The target was a transposase from Actinomycetota, possibly a single domain of the full protein.

Target sequence: MTADVAFQVLDVTPERYAVAPILAAEIGITTASDEPIRAVALRCQVRIEPQRRSYTDEEAAGLLDLFGPRERWAATQHNFLWLHATAMVPGFVGTTRVTLPLPCTYDVEVTGSKYFHALRDGAIPLQFLFSGTIFDAGQHTLRVRQVSWQCEDSFDMPVTVWRDLVAQHYPDSGWVRMSHDTIAALCSFKSARGLLSVDDAIGELLTGAGQPTLCTNGSHREHP

Starting minibinder, 83 residues: SSEDELVEELVSKIKDLLEKKGYKPQVNSLKMEDTGRTEVFVNVKGVESEDVIEKLKKEVFELIKANPLAKKLIVYLNFQIAQ

Folding the sequences together gives this model.
């Protein structure tokens, strides 16, 4: 049984005009009714469906922390939540399109970031689960009803879309996965020395560990 | 709170910018209970073309970047071409 309102994911691209990393999902919304919809308070749960694609040996090695070795994937590789998204859909009749923003901040699901960084090529299999409240036009009263729990759509987002987003917001940078204990230690090191970033802390550690002083043997020099 | 004042200032500036250009924007903010983050929703109908949408997005983005809460806010831009 189809719900009164149907949702389709048409595209996912980086939002160019945002300070925070945001993907823009273009959502088509269709109703069979001739009656106007006054608004939709749209909510969406976006999940990753890792079982919907294949992986190379190199990619599988990058997924060990998430799913273990390949022979255990039947027991470990399940759909998982990536993020929640919301939008306010203006009134329409028949069909409309709306942007559903997908905020991809540092606080957005760490598991999703580990997954994306393990992939080299192809697409990220996504599932959009829609919910929310529909405000219908009534002659005498506002009618309120819920988006059907059956409203969902799948979308295979190219890995390049994720990489373009990362490159837009973190140019000349990369991602490194670290244990929680290692992150805590780096943050403590950073704070004890008044450094501004973890990158600075790692730079200081690498200098101290990997280089006999260029200056001793080399008075040497400062910024060789 | 001072954050509420900065959010209201941003909302007002976005409204003023778009109204001066002849649009009737709907600009709302909502604090999300689960994240504590404030989200701002900008809706504009009746835009003449995709090129104009691009220009409007750039101008609103400059207002967002100028706000002290820029890195803590999520602002959603929904511009629709005239029907």
């Amino acid at each position: 049984m189809t719900a009164d309102v149907a949702f389709q994911v048409l595209d996912v691209t980086p939002e160019r005009y945002a300070v925070a990393p945001i993907l823009a999902a273009e959502i088509g919304i269709t109703t069979a009714s001739d009656e106007p919809i006054r608004a939709v308070a749209l909510r969406c749960q976006v999940r990753i469906e890792p079982q919907r694609r294949s992986y190379t040996d190199e990619e599988a090695a990058g997924l060990l922390d998430l799913f273990g070795p390949r022979e255990r994937w039947a027991a470990t590789q399940h759909n998982f939540l990536w993020l929640h998204a919301t939008a306010m859909v203006p009134g329409f009749v028949g069909t409309t399109r709306v942007t559903l923003p997908l905020p991809c901040t540092y606080d957005v699901e760490v598991t999703g970031s580990k997954y994306f960084h393990a992939l080299r090529d192809g697409a990220i299999p996504l599932q959009f689960l829609f919910s929310g409240t529909i405000f219908d036009a009534g002659q005498h009263t506002l009618r309120v009803r819920q988006v059907s729990w059956q409203c969902e759509d799948s979308f295979d987002m190219p890995v390049t879309v994720w990489r373009d987003l990362v490159a837009q917001h973190y140019p000349d940078s990369g991602w490194v996965r670290m244990s929680h204990d290692t992150i805590a230690a780096l943050c403590s090191f950073k704070s004890a020395r008044g450094l501004l970033s973890v990158d600075d802390a790692i730079g200081e550690l690498l200098t101290g560990a990997g280089q006999p002083t260029l200056c001793t043997n080399g008075s040497h020099r400062e910024h060789p | 709170s001072s954050e509420d004042e900065l959010v209201e200032e941003l909302v007002s500036k976005i409204k003023d910018l778009l109204e001066k250009k002849g649009y009737k924007p709907q600009v709302n903010s909502l604090k999300m209970e689960d994240t504590g983050r404030t989200e701002v929703f900008v809706n504009v109908k009746g835009v003449e073309s995709e090129d104009v949408i691009e220009k409007l997005k750039k101008e609103v983005f400059e207002l967002i970047k100028a706000n002290p809460l820029a890195k803590k806010l999520i602002v959603y831009l929904n511009f629709q071409i005239a029907q």

The site combined a target loop, Glu15 to Ala20, with a neighboring sheet surface that included Ile22, His84 to Met88 and much of Thr96 to Pro103. At the start, binder helix 2 lay against the loop, mainly at Tyr17, while binder strand 3 met the target's Ile22 and Pro101. All structures and binding outcomes here were computed, not measured. Each variant was compared with the baseline, the best design up to that point.

## Variant 1: Leu77Tyr

With Leu77Tyr, the starting design was predicted to be outperformed. Leucine on binder strand 3 had only grazed target Tyr17. Tyrosine rested against both Glu15 and Tyr17 and hydrogen-bonded to the Tyr17 backbone, suggesting that a ring with a polar tip suited this loop. The variant became the baseline.

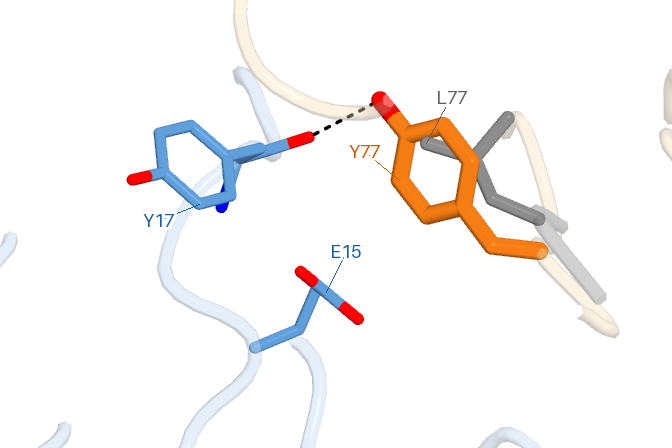
Leu77Tyr, with the old side chain in gray, the new in orange, and target Glu15 and Tyr17 in blue. These views use one predicted model apiece and draw its polar contacts as dashes; some don't hold up in repeat predictions, and the text doesn't count them.

## Variant 2: Glu54Asp

Predicted affinity for Glu54Asp was unaltered. The shorter acid on helix 2 kept the salt bridge to target Arg16, along with the hydrogen bond and packing at Tyr17. The baseline stayed.

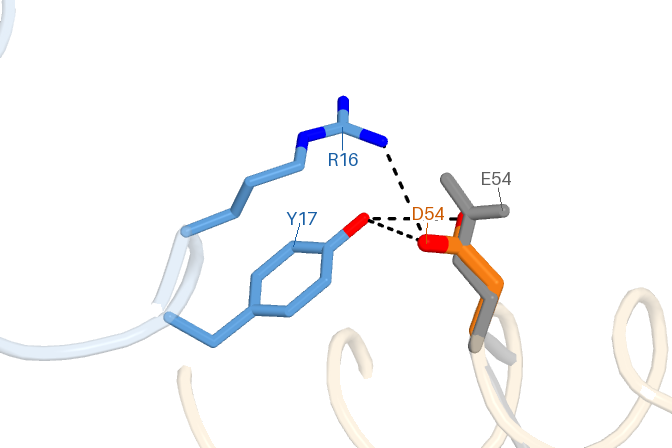
Glu54Asp beside target Arg16 and Tyr17.

## Variant 3: Gln26Ile/Glu54Asp/Tyr76Ser

Gln26Ile/Glu54Asp/Tyr76Ser rendered the binder far more potent in the prediction. Position 26 on strand 1 had no lasting target contact in either form, and Asp54 preserved the glutamate's interactions. Ser76 on strand 3 still touched target Pro101 and added a hydrogen bond to the Thr99 backbone.

The binder also shifted: its Met32 met target Thr86, its Glu39 hydrogen-bonded to that threonine, and its Phe41 reached target Ala87. Removing the bulky tyrosine may have let the sheets settle together, although that mutation was not isolated. All three were carried forward.

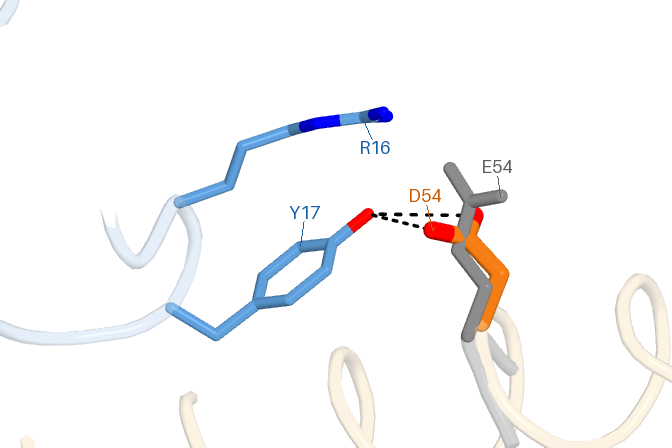
The Glu54Asp mutation of this variant, with target Arg16 and Tyr17.

## Variant 4: Lys45Asn

Modelling placed Lys45Asn level with the baseline. Lysine on strand 2 had merely brushed target Gly91, and asparagine held no stable contact, so there was apparently little to lose. It was not kept.

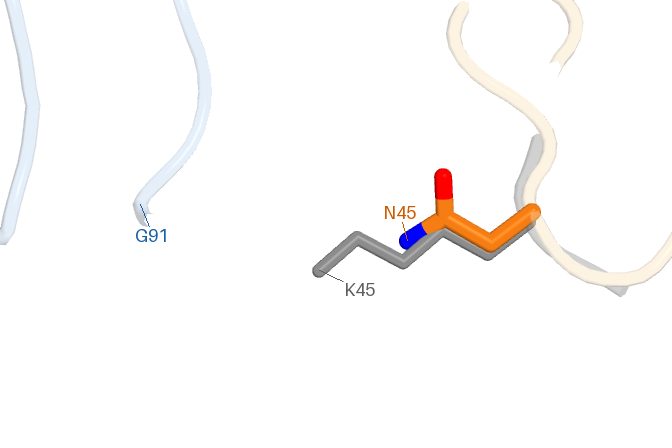
Lys45Asn near target Gly91.

## Variant 5: Lys58Glu/Val75Pro/Ser76Phe

In the presence of Lys58Glu/Val75Pro/Ser76Phe, computed binding appeared diminished. Binder Glu58 stayed against target Tyr17, and Pro75 exchanged valine's faint contacts for packing against target Ala18. Phe76 kept target Pro101 but lost the bond to the Thr99 backbone, while binder Met32 and Phe41 parted from target Thr86 and Ala87, respectively. Renewed bulk at 76 was a plausible but unproven cause. The variant was dropped.

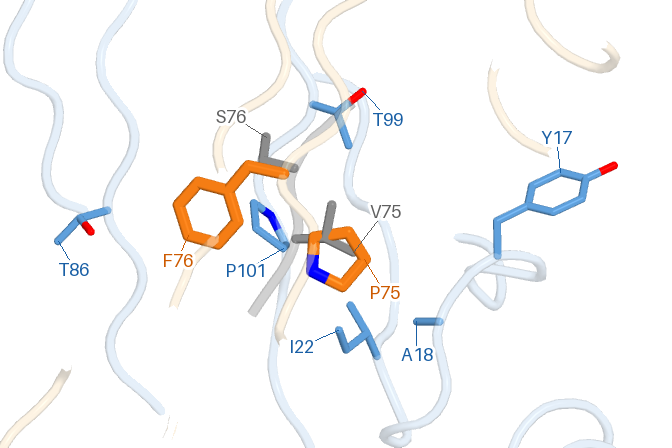
Ser76Phe and Val75Pro among target Tyr17, Ala18, Ile22, Thr86, Thr99 and Pro101.

## Variant 6: Glu39Val

With Glu39Val in place, the design was expected to outperform the baseline. Valine on strand 2 gave up the hydrogen bond to target Thr86 and only skimmed Thr86 and Pro101, but binder Leu30 now leaned on that threonine. Valine favors strands and avoids the cost of partly burying a charge, and either property could have helped. This became the baseline.

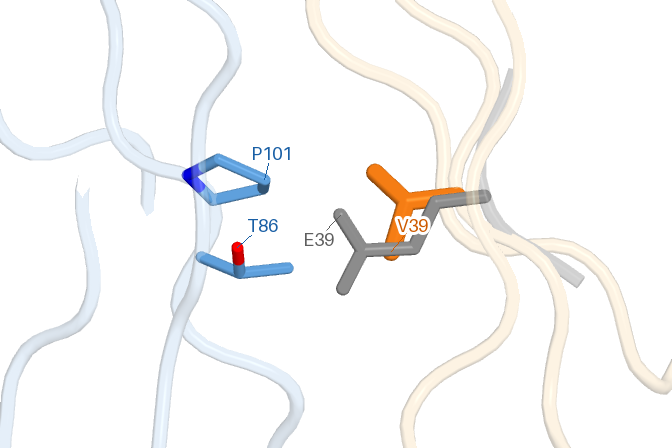
Glu39Val with target Thr86 and Pro101.

## Variant 7: Asp54Asn/Ile74Val/Tyr77Phe

Predicted affinity for Asp54Asn/Ile74Val/Tyr77Phe was compromised. Neutral Asn54 lost the salt bridge to target Arg16 and the hydrogen bond to Tyr17. The shorter Val74 retained target Pro101 but no longer reached Ile22 or Pro103. Phe77 kept the ring contacts but, lacking a hydroxyl, lost the bond to the target's Tyr17 backbone. Binder Leu30 and Val75 also lost contacts. No single mutation could be blamed, and none was kept.

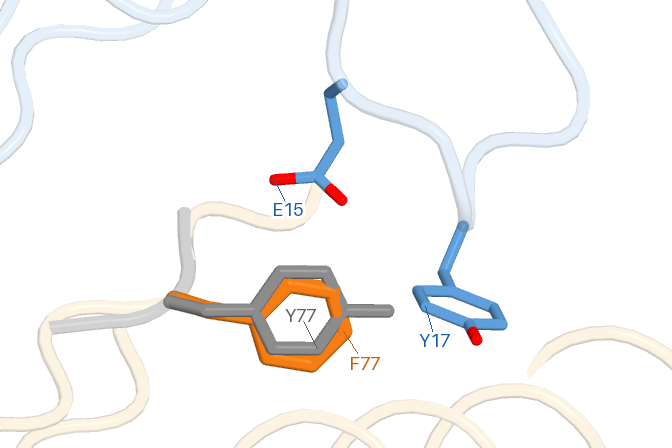
Tyr77Phe beside target Glu15 and Tyr17.

## Variant 8: Leu30Ile

Leu30Ile left the modelled binder neither more nor less potent. This strand 1 side chain moved from target Thr86 to Met88, and binder Phe41 picked up target Pro101. The nonpolar contacts seemed to trade evenly, and the baseline stood.

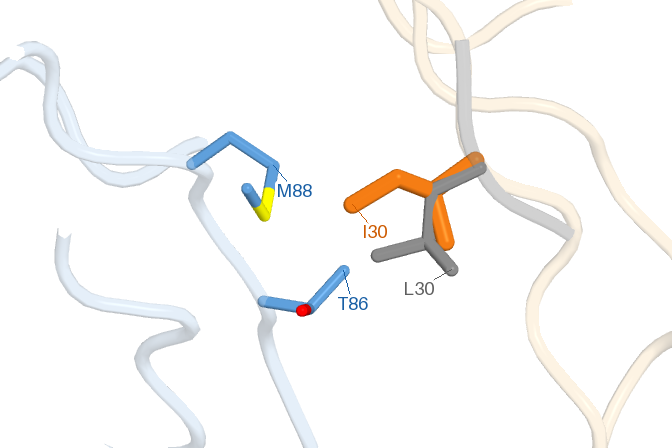
Leu30Ile with target Thr86 and Met88.

## Variant 9: Gln80Ala

The prediction ranked Gln80Ala alongside the baseline. Alanine on strand 3 could not replace glutamine's hydrogen bond to the target's Arg97 backbone, while binder Leu30 gained target Met88. The bond may have been worth little, as is common where water competes. Gln80 remained.

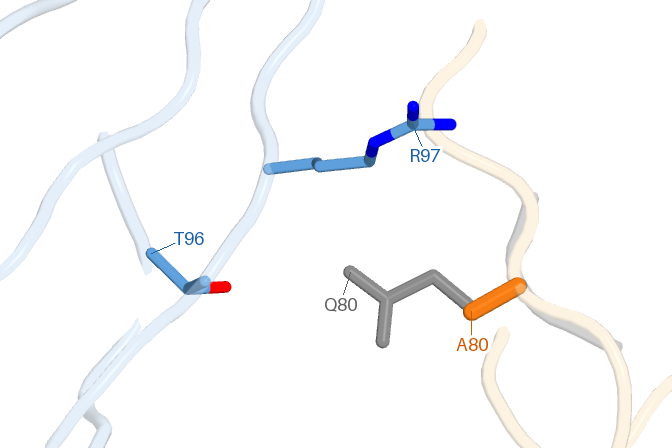
Gln80Ala near target Thr96 and Arg97.

## Variant 10: Phe61Ile

With Phe61Ile present, predicted binding appeared weaker. The ring on helix 2 had spanned target Tyr17, Ala18 and Val19. Isoleucine missed Val19, and binder Asp54 lost its hydrogen bond to target Tyr17. Covering this loop seemed to take aromatic breadth as well as hydrophobicity, and Phe61 was retained.

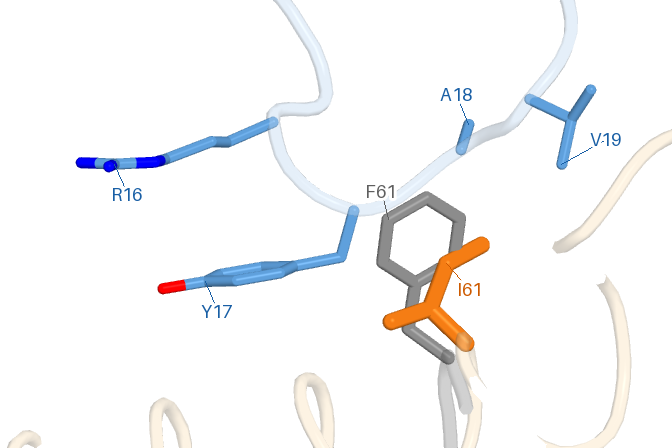
Phe61Ile against target Arg16, Tyr17, Ala18 and Val19.

## Variant 11: Phe41Leu

A binder carrying Phe41Leu was expected to match the baseline. Leucine on strand 2 held target Ala87 and Met88 but released Thr86, while binder Asp34 reached target His84. A smaller hydrophobic residue appeared sufficient here, though it was not adopted.

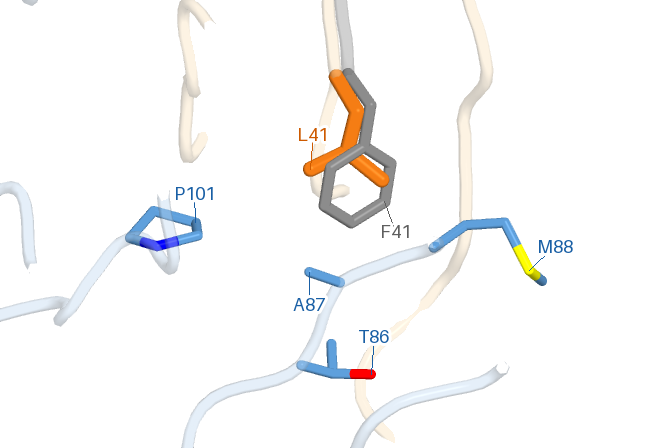
Phe41Leu with target Thr86, Ala87, Met88 and Pro101.

## Variant 12: Ser76Leu

Computed affinity for Ser76Leu was severely compromised. Serine had fitted against target Pro101 while bonding to the Thr99 backbone. With leucine, the binder could not be placed reliably, so its new contacts were unknown. The missing hydroxyl and added branched bulk were likely causes. Size alone was an incomplete explanation, since designs with tyrosine or phenylalanine here had still docked. Ser76 stayed.

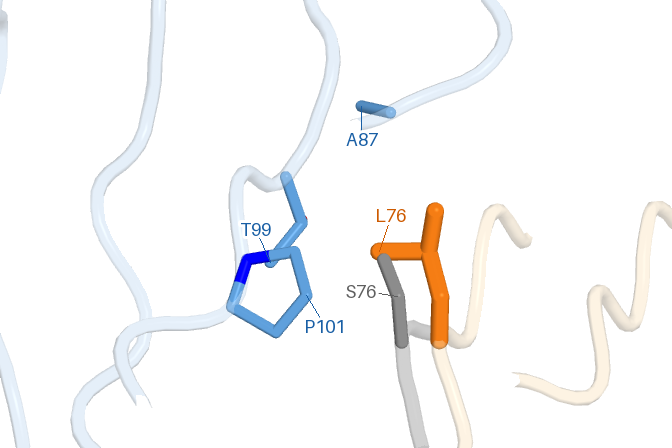
Ser76Leu with target Ala87, Thr99 and Pro101.

## Variant 13: Lys58Glu

Lys58Glu made no clear difference to predicted potency. Both side chains lay against target Tyr17 from helix 2, probably through their carbon stems, which would explain the indifference to charge. Binder Asp54 lost its salt bridge to target Arg16 at no evident cost. The baseline was unchanged.

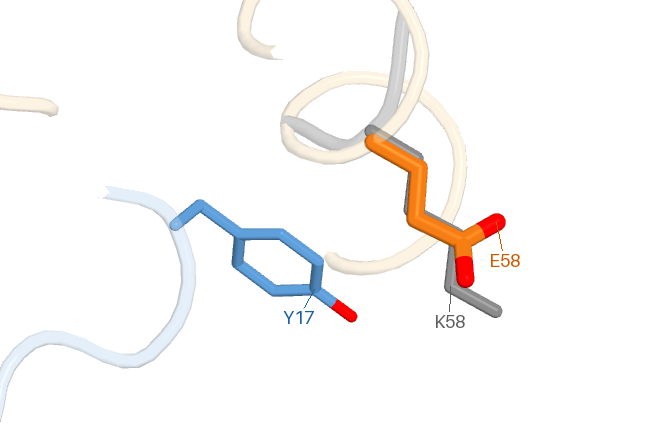
Lys58Glu beside target Tyr17.

## Variant 14: Leu30Phe

Computation put Leu30Phe on a par with the baseline. The ring kept target Thr86 and added Ala87. Binder Phe41 moved off those residues onto target Pro90 and Val98, and binder Asp34 met target His84. This surface seemed to accept several hydrophobic arrangements, and Leu30 stayed.

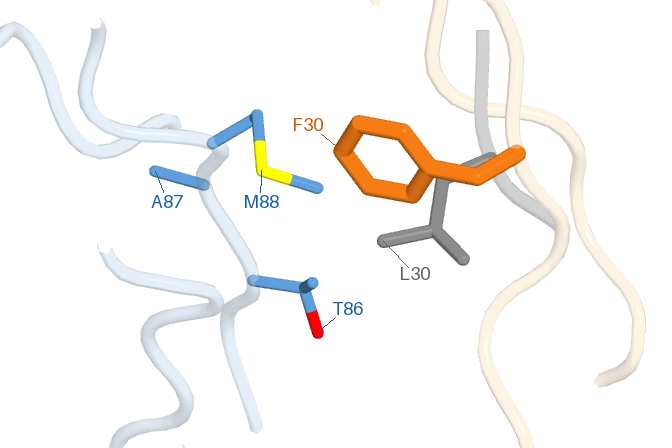
Leu30Phe with target Thr86, Ala87 and Met88.

## Variant 15: Asp54Arg

In the presence of Asp54Arg, modelled binding appeared unaffected. Arginine lost the salt bridge to target Arg16 and the hydrogen bond to Tyr17 but still lay against that tyrosine, and binder Leu30 gained target Met88. Tolerance of a reversed charge suggested that the salt bridge contributed little. The mutation was not kept.

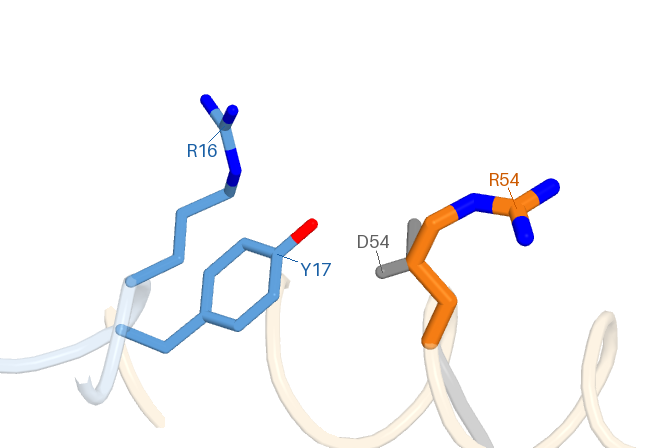
Asp54Arg near target Arg16 and Tyr17.

## Variant 16: Phe61Tyr/Ile74Val/Val75Pro

With Phe61Tyr/Ile74Val/Val75Pro, the design was predicted to equal the baseline. Binder Tyr61 covered the same loop residues as phenylalanine, Val74 lost target Pro103, and Pro75 touched target Ile22 as well as Ala18. Binder Lys65 and Ala70 gained target Val19, whereas binder Asn78 and Gln80 lost their bonds to the target's Arg97 backbone. Gains at the loop may have offset losses along the strand. The baseline stood.

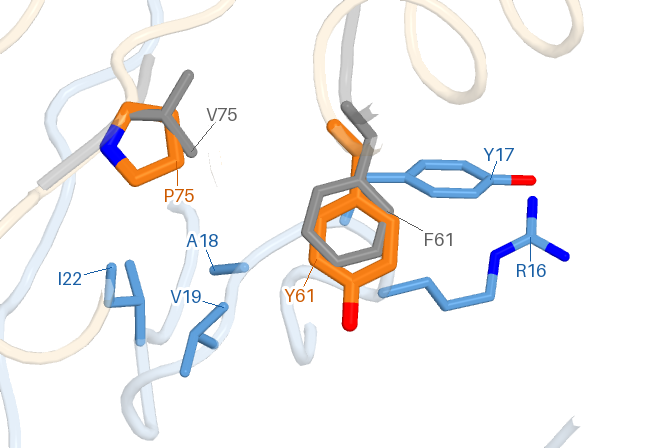
Phe61Tyr and Val75Pro with target Arg16 to Val19 and Ile22.

## Variant 17: Lys58Phe

Expected affinity for Lys58Phe was unchanged. The ring contacted target Tyr17 as lysine had, and binder Leu30 added target Met88. An aromatic side chain offered no apparent advantage here and was not adopted.

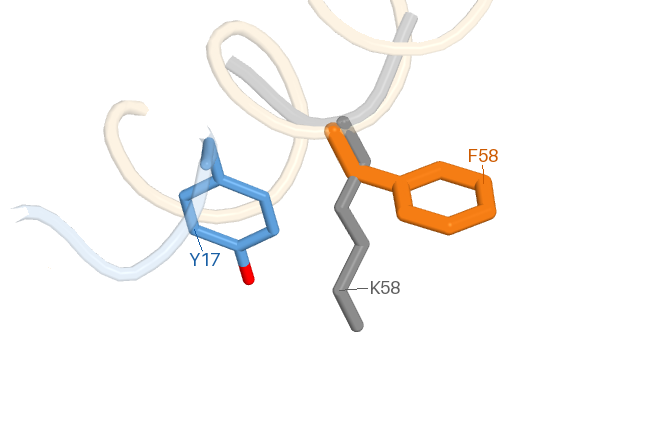
Lys58Phe beside target Tyr17.

## The best design and what the target favored

Variant 6 was the best overall, with far better predicted binding than the start. It carried Gln26Ile/Glu39Val/Glu54Asp/Tyr76Ser/Leu77Tyr, and its interface was modelled with confidence.

Final sequence: SSEDELVEELVSKIKDLLEKKGYKPIVNSLKMEDTGRTVVFVNVKGVESEDVIDKLKKEVFELIKANPLAKKLIVSYNFQIAQ

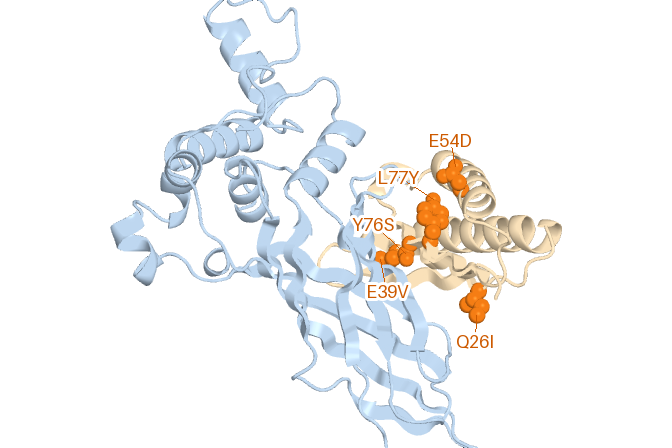
The final complex, with the target in pale blue, the binder in pale orange and side chains that differ from the start as orange spheres.

The predictions favored a binder whose strand 3 ran along the target's Arg97 to Pro101, secured by backbone hydrogen bonds from binder Tyr77 and Phe79. On that binder strand, they preferred a small, polar serine at 76, bonded to the target's Thr99 backbone, and a tyrosine at 77, reaching the target's Tyr17 loop. On helix 2, they favored an aromatic ring at 61, broad enough to cover target Tyr17 to Val19.

Facing target Thr86 to Met88, valine was preferred to glutamate at binder position 39, while positions 30 and 41 accepted the alternative hydrophobic residues tried. Binder positions 45, 54, 58 and 80 tolerated single mutations, including charge reversals at 54 and 58.

The predictions argued most strongly against leucine at 76, and probably against bulk there in general. They also disfavored replacing the ring at 61 with isoleucine, and weakening the contacts at 54, 74 and 77 together.